Interviewer: The starting design is an antibody Fv against a GRAM domain-containing protein from Paenibacillaceae.

The target sequence is: MELSPSEYVVKERIPANLFRSVEAVGGRLTITNERLLFTPHMINIQTESVEINMADIVGVEKRNTMGLVPNGIKITNRYGSEFKFVVYKRAQLIELINQYRVYGMSPDSNRIY

The starting Fv is: VH: QVQLVQSGAEVKKPGASVKVSCKAFGYTFTDNVIHWVRQAPGQGLEWVGWINGDKGNTRYAQKFQGRVTMTRDTSISTAYMELSRLRSDDTAVYYCARDTGIYPYRFDSWGQGTMVTVSS VL: DIQMTQSPSSVSASVGDRVTIACQASQYISKRLNWYQQRPGKAPQLLIYAASKLHSGVPSRFSGSGSGTDFTLTINSLQPEDFATYYCQQDKGDPSTFGGGTKLEIK

The predicted pose of the binder on its target:
């Protein structure tokens, strides 16, 4: 994982499944101050890493699998694209993502003169 | 392999409309965003707008508001751009380009382009 | 809108040369900058994203650098297939915008 100069890892190796259309892909989620990175366990022609910039996130919300199982989150970007993850301790993850998507939205305000 | 195949060249008179198609292959159309970018002869690239393949919501460059309509047909994995009230300075090659929906405005695949010529 | 200024507008170079192309944003864009290569009569192709990351299949002789407002594309050891027009594009703002292009011609 290559980090930019201002980027640091917040939480890594989070077990996750990513649901894309009708497929679920198991992997690991990493949260940095700048992005979410989903690394699939098996990389092939149809499964590649997913990188979601904090600055592009407009919504993060709870999502119950099949309407019942309270283990999912839905991340919405500024296109309205939805990224559906099944994760443990989703409330904690939502809080972290919300914290850092605010940071990523104001890079100029963090500038040191 | 990802491929975008566009409809053929069009010659139009000022005041007419044109509708260009972009058929997608090799990926899940509804997971992605299709952008339209044009290039006048000998000129640079100009972004026209995007359509989300899943939701069908759109965003247009301010310059084209009121003259452009983007639609899609998910059953045939095809996006469309219609530009109305054509004028000579709309003469350009119109490209469709794929955005994975993850990295807004990162165009990792492009159609071959559709030449639209507007002449009286 | 964020304006992107490329320089030079054209450059002549020989096979084997090192070429540097500059791109400047009118406001802070972090590393939200992409580079595209357009060969004559062809569609553009993604070359570099996030200022410095090579797109899949792009030769290692291409490199990108910069952050904030000033960015550079470098081509080491120019090859015949590299004679094309290069565009920078910012993806921080909405809408995204392109630079005016830099045409790389054979000397």
């Amino acid at each position: 994982m290559e980090l930019s100069p201002s980027e640091y890892v917040v939480k890594e190796r989070i077990p996750a499944n990513l649901f894309r259309s009708v497929e679920a892909v198991g992997g690991r989620l990493t949260i940095t101050n700048e992005r979410l990175l989903f690394t699939p366990h098996m990389i092939n022609i149809q499964t590649e890493s997913v990188e979601i910039n904090m600055a592009d996130i407009v919504g993060v919300e709870k999502r119950n699998t099949m309407g019942l199982v309270p283990n999912g989150i839905k991340i919405t970007n500024r296109y309205g694209s939805e990224f559906k993850f099944v994760v443990y301790k989703r409330a904690q993850l939502i809080e972290l993502i919300n914290q850092y998507r605010v940071y990523g939205m104001s890079p100029d305000s963090n500038r040191i003169y | 392999q990802v491929q975008l195949v566009q409809s053929g060249a069009e010659v139009k008179k000022p005041g007419a409309s044109v509708k260009v198609s972009c058929k997608a292959f090799g990926y899940t159309f509804t997971d992605n965003v299709i952008h339209w970018v044009r290039q006048a002869p000998g000129q640079g690239l100009e972004w026209v707008g995007w359509i989300n393949g899943d939701k069908g919501n759109t965003r247009y460059a301010q310059k084209f508001q009121g003259r452009v309509t983007m639609t899609r047909d998910t059953s045939i994995s095809t996006a469309y751009m219609e530009l109305s009230r054509l004028r000579s300075d709309d003469t350009a090659v119109y490209y469709c380009a794929r955005d994975t929906g993850i990295y807004p405005y990162r165009f990792d695949s492009w159609g071959q382009g559709t030449m639209v010529t507007v002449s009286s | 809108d964020i304006q992107m200024t490329q320089s030079p507008s054209s450059v002549s170079a020989s096979v084997g040369d090192r070429v540097t192309i500059a791109c400047q944003a009118s406001q802070y864009i972090s590393k939200r900058l992409n580079w595209y290569q357009q060969r004559p009569g062809k569609a553009p192709q993604l070359l570099i994203y996030a200022a410095s990351k090579l797109h899949s299949g792009v030769p290692s002789r291409f490199s990108g650098s910069g952050s904030g407002t000033d960015f550079t594309l470098t081509i080491n050891s120019l090859q015949p297939e590299d004679f094309a027009t290069y565009y920078c594009q910012q993806d921080k703002g909405d809408p995204s915008t392109f630079g005016g292009g830099t045409k790389l011609e054979i000397k």

How does it sit on the target?

Designer: It centers on the target loop carrying R78 and Y79. Numbering sequentially along each chain, heavy-chain V33, H35, W50, D99 and P104 surround target Y79, while the backbones of light-chain D91 and K92 hydrogen-bond to target R78. Heavy-chain I102 and Y103 lie against neighboring strands. Salt bridges join heavy-chain K55 to target E82 and light-chain R32 to target D56. Every structure and effect on binding here is computed, not measured.

Interviewer: Is light-chain K to R at position 53 tolerated without loss of affinity?

Designer: No, predicted affinity falls, so the starting design remains the current lead. In CDR-L2, K53 sits near target R35, an unfavorable pairing of positive charges. Arginine keeps that charge and finds no stable partner, and light-chain K31 loses its contact with target S4. That loss may contribute, though the cause is unclear.

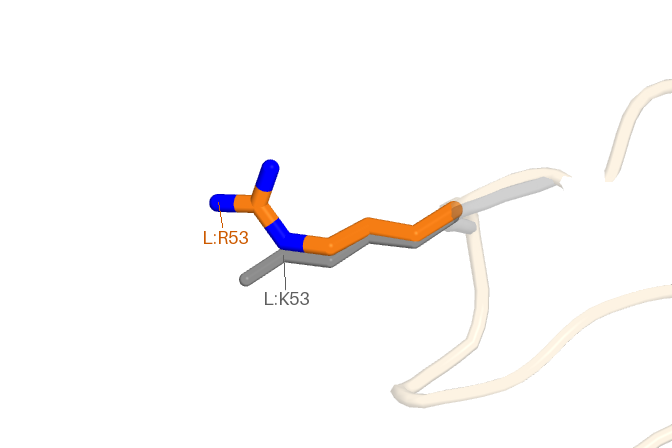
Light-chain K to R at position 53, with the old binder overlaid on the new pose, the old side chain gray and the new orange; target residues, blue in close-ups, are too distant to appear. The close-ups each come from a single predicted structure, whose polar contacts are dashed; only those that persist from model to model count as bonds in the text.

Interviewer: Heavy-chain V to F at position 33 would impair recognition of the target. True?

Designer: True, predicted recognition is severely impaired, and valine stays. This CDR-H1 residue rests against target Y79. The mutant has no reliably modelled placement, so its contacts can't be read, but a phenyl ring plausibly overfills the space beside that tyrosine.

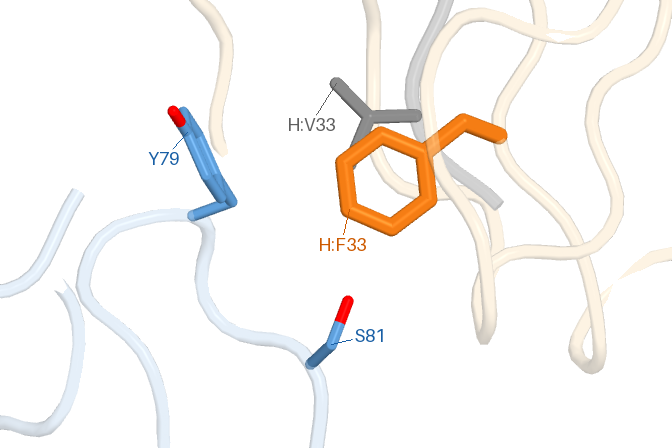
Heavy-chain V to F at position 33, with target Y79 and S81.

Interviewer: Evaluate heavy-chain G to T at position 101: better binder, worse binder, or equivalent?

Designer: A worse binder, as modelled, so glycine stays. The backbone of G101, in CDR-H3, hydrogen-bonds to target N77 and S81. Threonine only grazes those residues, along with target R20 and F83. The antibody shifts, and heavy-chain H35 and D99 lose their hydrogen bonds to target Y79. A branched side chain probably keeps the loop from approaching as glycine does.

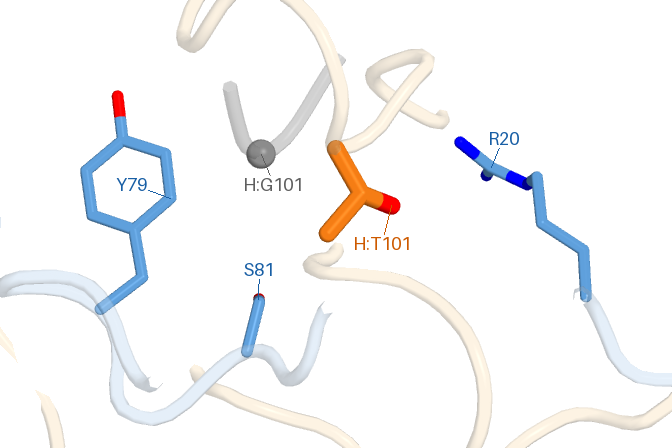
Heavy-chain G to T at position 101, with target R20, Y79 and S81.

Interviewer: Real talk, is heavy-chain R to Y at position 106, together with light-chain G to D at position 93, bad news for binding?

Designer: No, good news: predicted binding rises sharply, and this mutant becomes the current lead. Position 106, in CDR-H3, has no lasting target contact before or after, and position 93, in CDR-L3, only brushes target R78 either way. The pose moves, however. Heavy-chain W50 now meets target R78, heavy-chain K55 meets target G80, and heavy-chain Y105 hydrogen-bonds to target D56. Hydrogen bonds from heavy-chain D31 to target S21 and heavy-chain H35 to target Y79 disappear.

Both substitutions make the antibody less positive, which might suit the area around target R78, or they might reshape the loops. Neither can be credited alone.

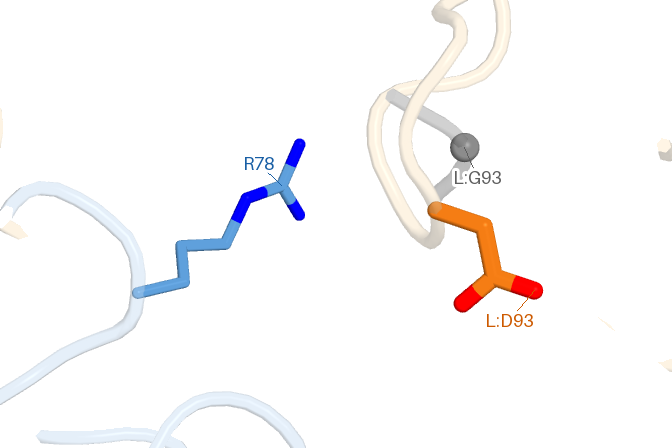
Light-chain G to D at position 93, with target R78.

Interviewer: Is heavy-chain T to R at position 100 tolerated without loss of affinity?

Designer: Yes, and computed affinity even improves, so it joins the current lead. Threonine at this CDR-H3 position has no consistent partner, whereas the longer, positive arginine forms a salt bridge with target E48. Heavy-chain D99 also settles against target Y79, and heavy-chain Y105 against target R78. The charge pair and the closer packing may both help.

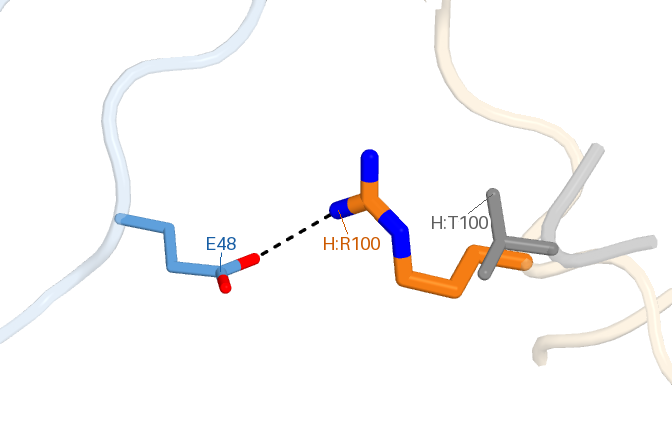
Heavy-chain T to R at position 100, with target E48.

Interviewer: Heavy-chain N to D at position 32 would impair recognition. True?

Designer: Not true; predicted recognition stays steady, and the current lead is unchanged. Neither residue at this CDR-H1 position holds a contact with the target, so the added negative charge seems to have little to act on.

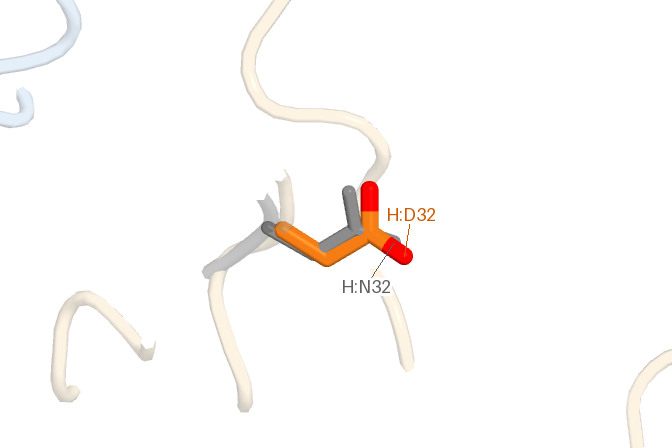
Heavy-chain N to D at position 32, with no target residue near enough to draw.

Interviewer: Evaluate light-chain D to T at position 91: better, worse, or equivalent?

Designer: A better binder by prediction, and it is carried forward. This CDR-L3 residue hydrogen-bonds to target R78 through its backbone both before and after. Elsewhere, light-chain R32 gains a hydrogen bond to target N53. Against that, heavy-chain D54 approaches the similarly charged target E82, heavy-chain K55 loses a hydrogen bond to target G80, and heavy-chain D99 no longer rests on target Y79. These mixed changes don't explain the gain well. An uncharged side chain may simply be easier to accommodate here.

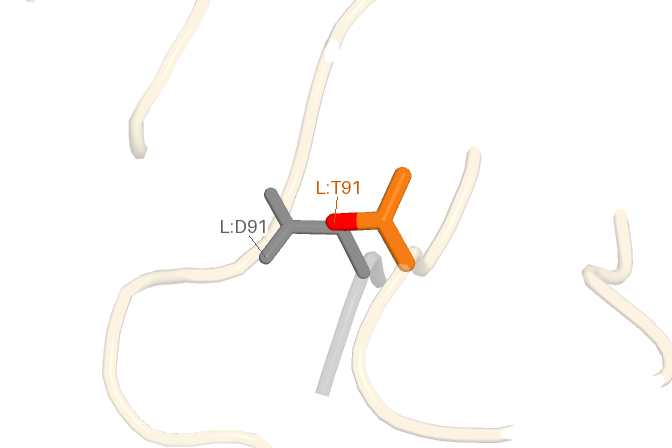
Light-chain D to T at position 91, with no target residue near enough to draw.

Interviewer: Is heavy-chain V to I at position 33, plus light-chain D to L at position 93, bad news for binding?

Designer: No, the prediction is neutral, and neither is kept. Isoleucine lies against target Y79 as valine does, and leucine skims target R78 as aspartate does. Heavy-chain K55 regains its hydrogen bond to target G80, without evident benefit. The result suggests that light-chain position 93 doesn't need a negative charge.

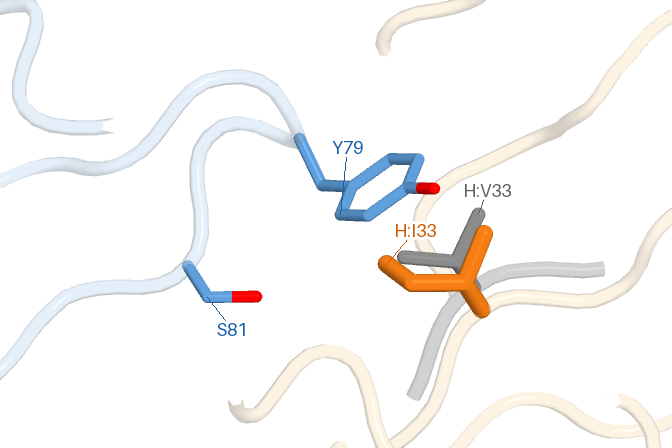
Heavy-chain V to I at position 33, with target Y79 and S81.

Interviewer: Is heavy-chain R to Y at position 59 tolerated?

Designer: Yes, with predicted affinity essentially unchanged, so the current lead stands. Neither side chain at this CDR-H2 position engages the target consistently. Heavy-chain Y105 loses its packing against target R78, apparently at little cost.

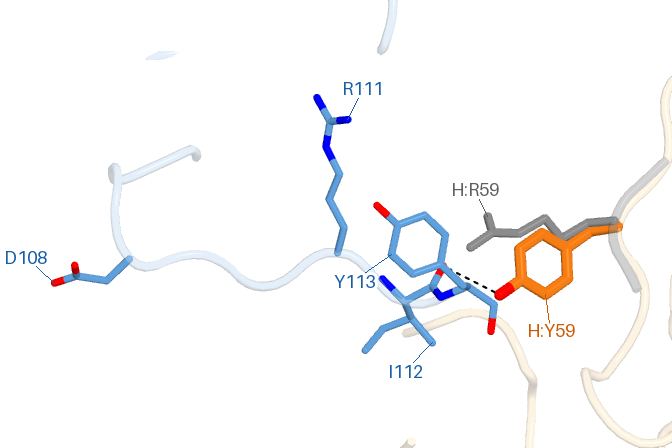
Heavy-chain R to Y at position 59, with target D108, R111, I112 and Y113.

Interviewer: Heavy-chain D to L at position 31 would impair recognition. True?

Designer: Not true; modelled recognition holds steady, and aspartate stays. In the current lead, this CDR-H1 residue hydrogen-bonds to target S21 and, through its backbone, to target R20. Leucine keeps the backbone bond and trades the side-chain bond for packing against R20. The exchange looks roughly even.

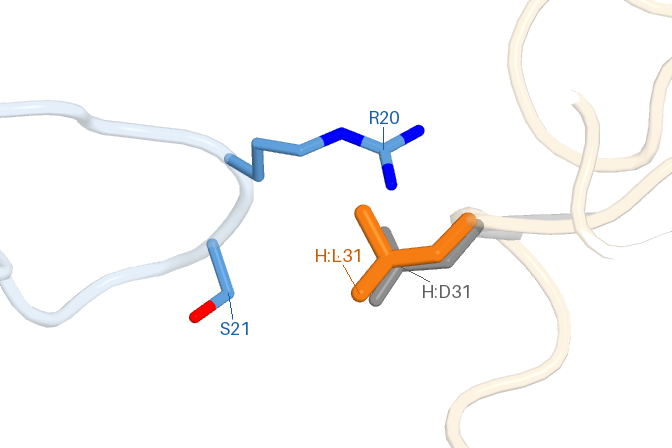
Heavy-chain D to L at position 31, with target R20 and S21.

Interviewer: Evaluate heavy-chain K to S at position 55: better, worse, or equivalent?

Designer: Equivalent in the predictions, so the current lead keeps lysine. From CDR-H2, K55 lies across target G80 and E82 and forms a salt bridge with the latter. The short serine loses those contacts, and heavy-chain N57 loses its hydrogen bond to the backbone of target Y79. The salt bridge may be worth little because its attraction is offset by the cost of stripping water from the charges.

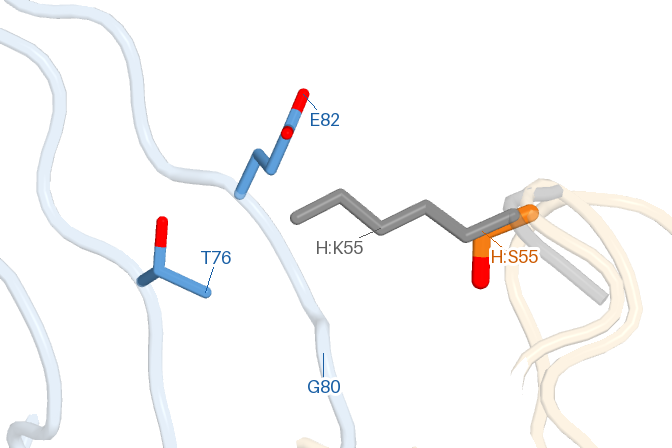
Heavy-chain K to S at position 55, with target T76, G80 and E82.

Interviewer: Is heavy-chain T to W at position 58, with light-chain T to Q at position 91, bad news for binding?

Designer: No, it's neutral news for predicted binding, and neither is adopted. Heavy-chain T58, in CDR-H2, has no regular partner, while tryptophan leans on target N110 and R111 and makes a backbone hydrogen bond to N110. Light-chain Q91 keeps the backbone bond to target R78 and adds a hydrogen bond to target Y79. Meanwhile, heavy-chain D31 loses its bond to target R20, and heavy-chain K55 its packing against target E82. Gains and losses may cancel.

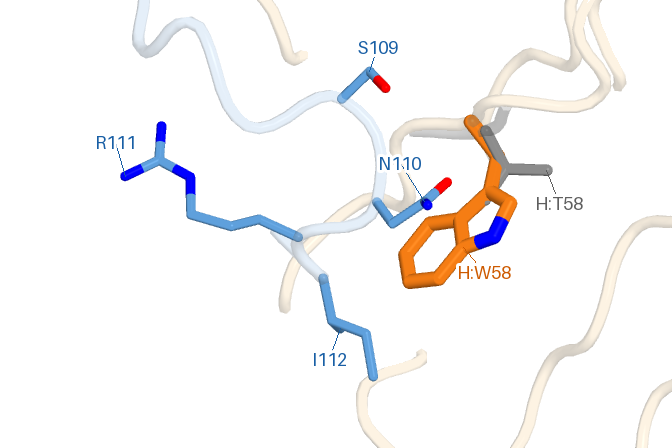
Heavy-chain T to W at position 58, with target S109, N110, R111 and I112.

Interviewer: Is heavy-chain V to I at position 33 tolerated on its own?

Designer: Yes, with expected affinity about the same, so valine remains. Both side chains nestle against target Y79, and heavy-chain K55 again picks up the backbone of target G80. The site appears to have room for a slightly larger aliphatic residue, though not for phenylalanine.

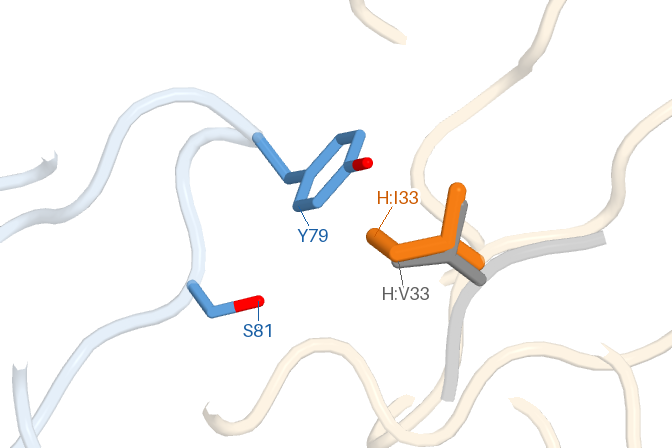
Heavy-chain V to I at position 33, with target Y79 and S81.

Interviewer: Light-chain T to S at position 91 would impair recognition. True?

Designer: Not true; computed recognition stays level, and threonine is retained. The backbone bond to target R78 persists, and heavy-chain D99 returns to target Y79. Threonine's methyl group seems dispensable. Since serine and, in a paired mutant, glutamine both match threonine, the earlier gain plausibly comes from removing aspartate's charge.

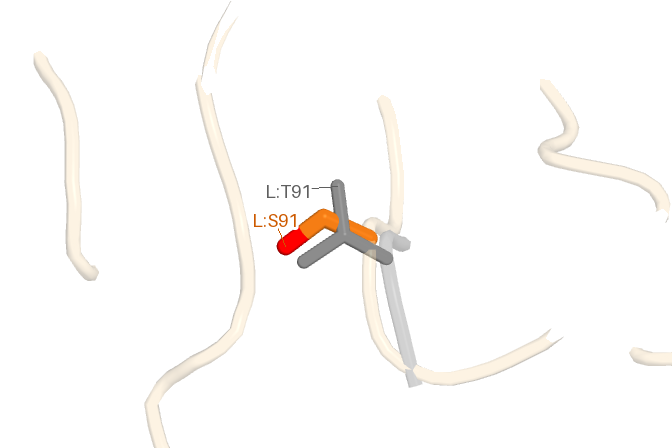
Light-chain T to S at position 91, with no target residue near enough to draw.

Interviewer: Evaluate heavy-chain Y to K at position 103: better, worse, or equivalent?

Designer: A far worse binder, as predicted, so tyrosine stays. In CDR-H3, Y103 lies against target E51 and N53. Lysine touches both and adds a salt bridge to E51, but heavy-chain I102 loses contact with target R20, and light-chain R32 loses its hydrogen bond to target N53. The broad, rigid ring probably supports this patch in a way that a flexible, charged chain cannot.

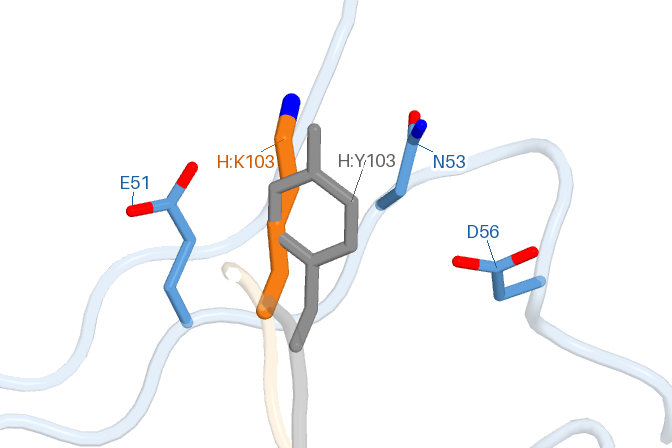
Heavy-chain Y to K at position 103, with target E51, N53 and D56.

Interviewer: Which design comes out best overall?

Designer: The current lead, with heavy-chain T to R at position 100 and R to Y at position 106, and light-chain D to T at position 91 and G to D at position 93. It is predicted to bind far better than the start, with a confidently modelled interface.

Its sequence is: VH: QVQLVQSGAEVKKPGASVKVSCKAFGYTFTDNVIHWVRQAPGQGLEWVGWINGDKGNTRYAQKFQGRVTMTRDTSISTAYMELSRLRSDDTAVYYCARDRGIYPYYFDSWGQGTMVTVSS VL: DIQMTQSPSSVSASVGDRVTIACQASQYISKRLNWYQQRPGKAPQLLIYAASKLHSGVPSRFSGSGSGTDFTLTINSLQPEDFATYYCQQTKDDPSTFGGGTKLEIK

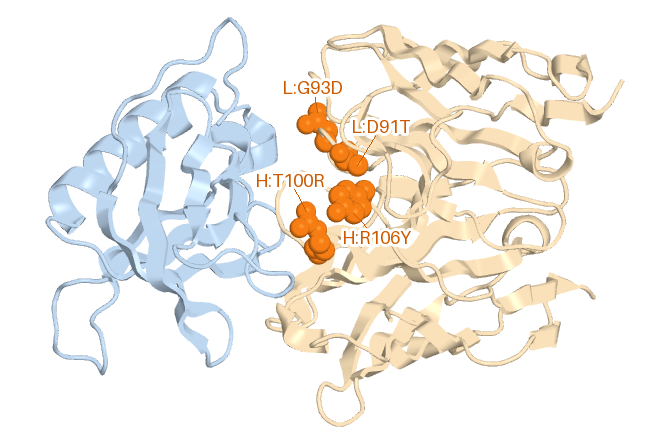
The whole final complex, with the target pale blue, the binder pale orange and the side chains that differ from the start as orange spheres.

Interviewer: What does this target want from a binder?

Designer: The predictions favor a close fit around target R78 and Y79. Heavy-chain V33, H35, W50 and Y105 enclose the tyrosine. The arginine is held by the backbones of light-chain T91 and K92 and a salt bridge from light-chain D94, while heavy-chain Y105 and light-chain R32 engage target D56.

On the heavy chain, they favor valine or isoleucine at 33, glycine at 101 and tyrosine at 103. Arginine is preferred at 100, although its bridge to target E48 is not among the final design's stable contacts. On the light chain, they favor an uncharged polar residue at 91 and lysine over arginine at 53. Heavy-chain Y106 and light-chain D93 help as a pair, though the aspartate appears replaceable.

They argue against crowding heavy-chain positions 33 and 101, or trading the ring at 103 for lysine's charge. Changes at heavy-chain 31, 32, 55 and 59 make little predicted difference, so preserving the central fit appears to matter more than adjusting the contacts around it.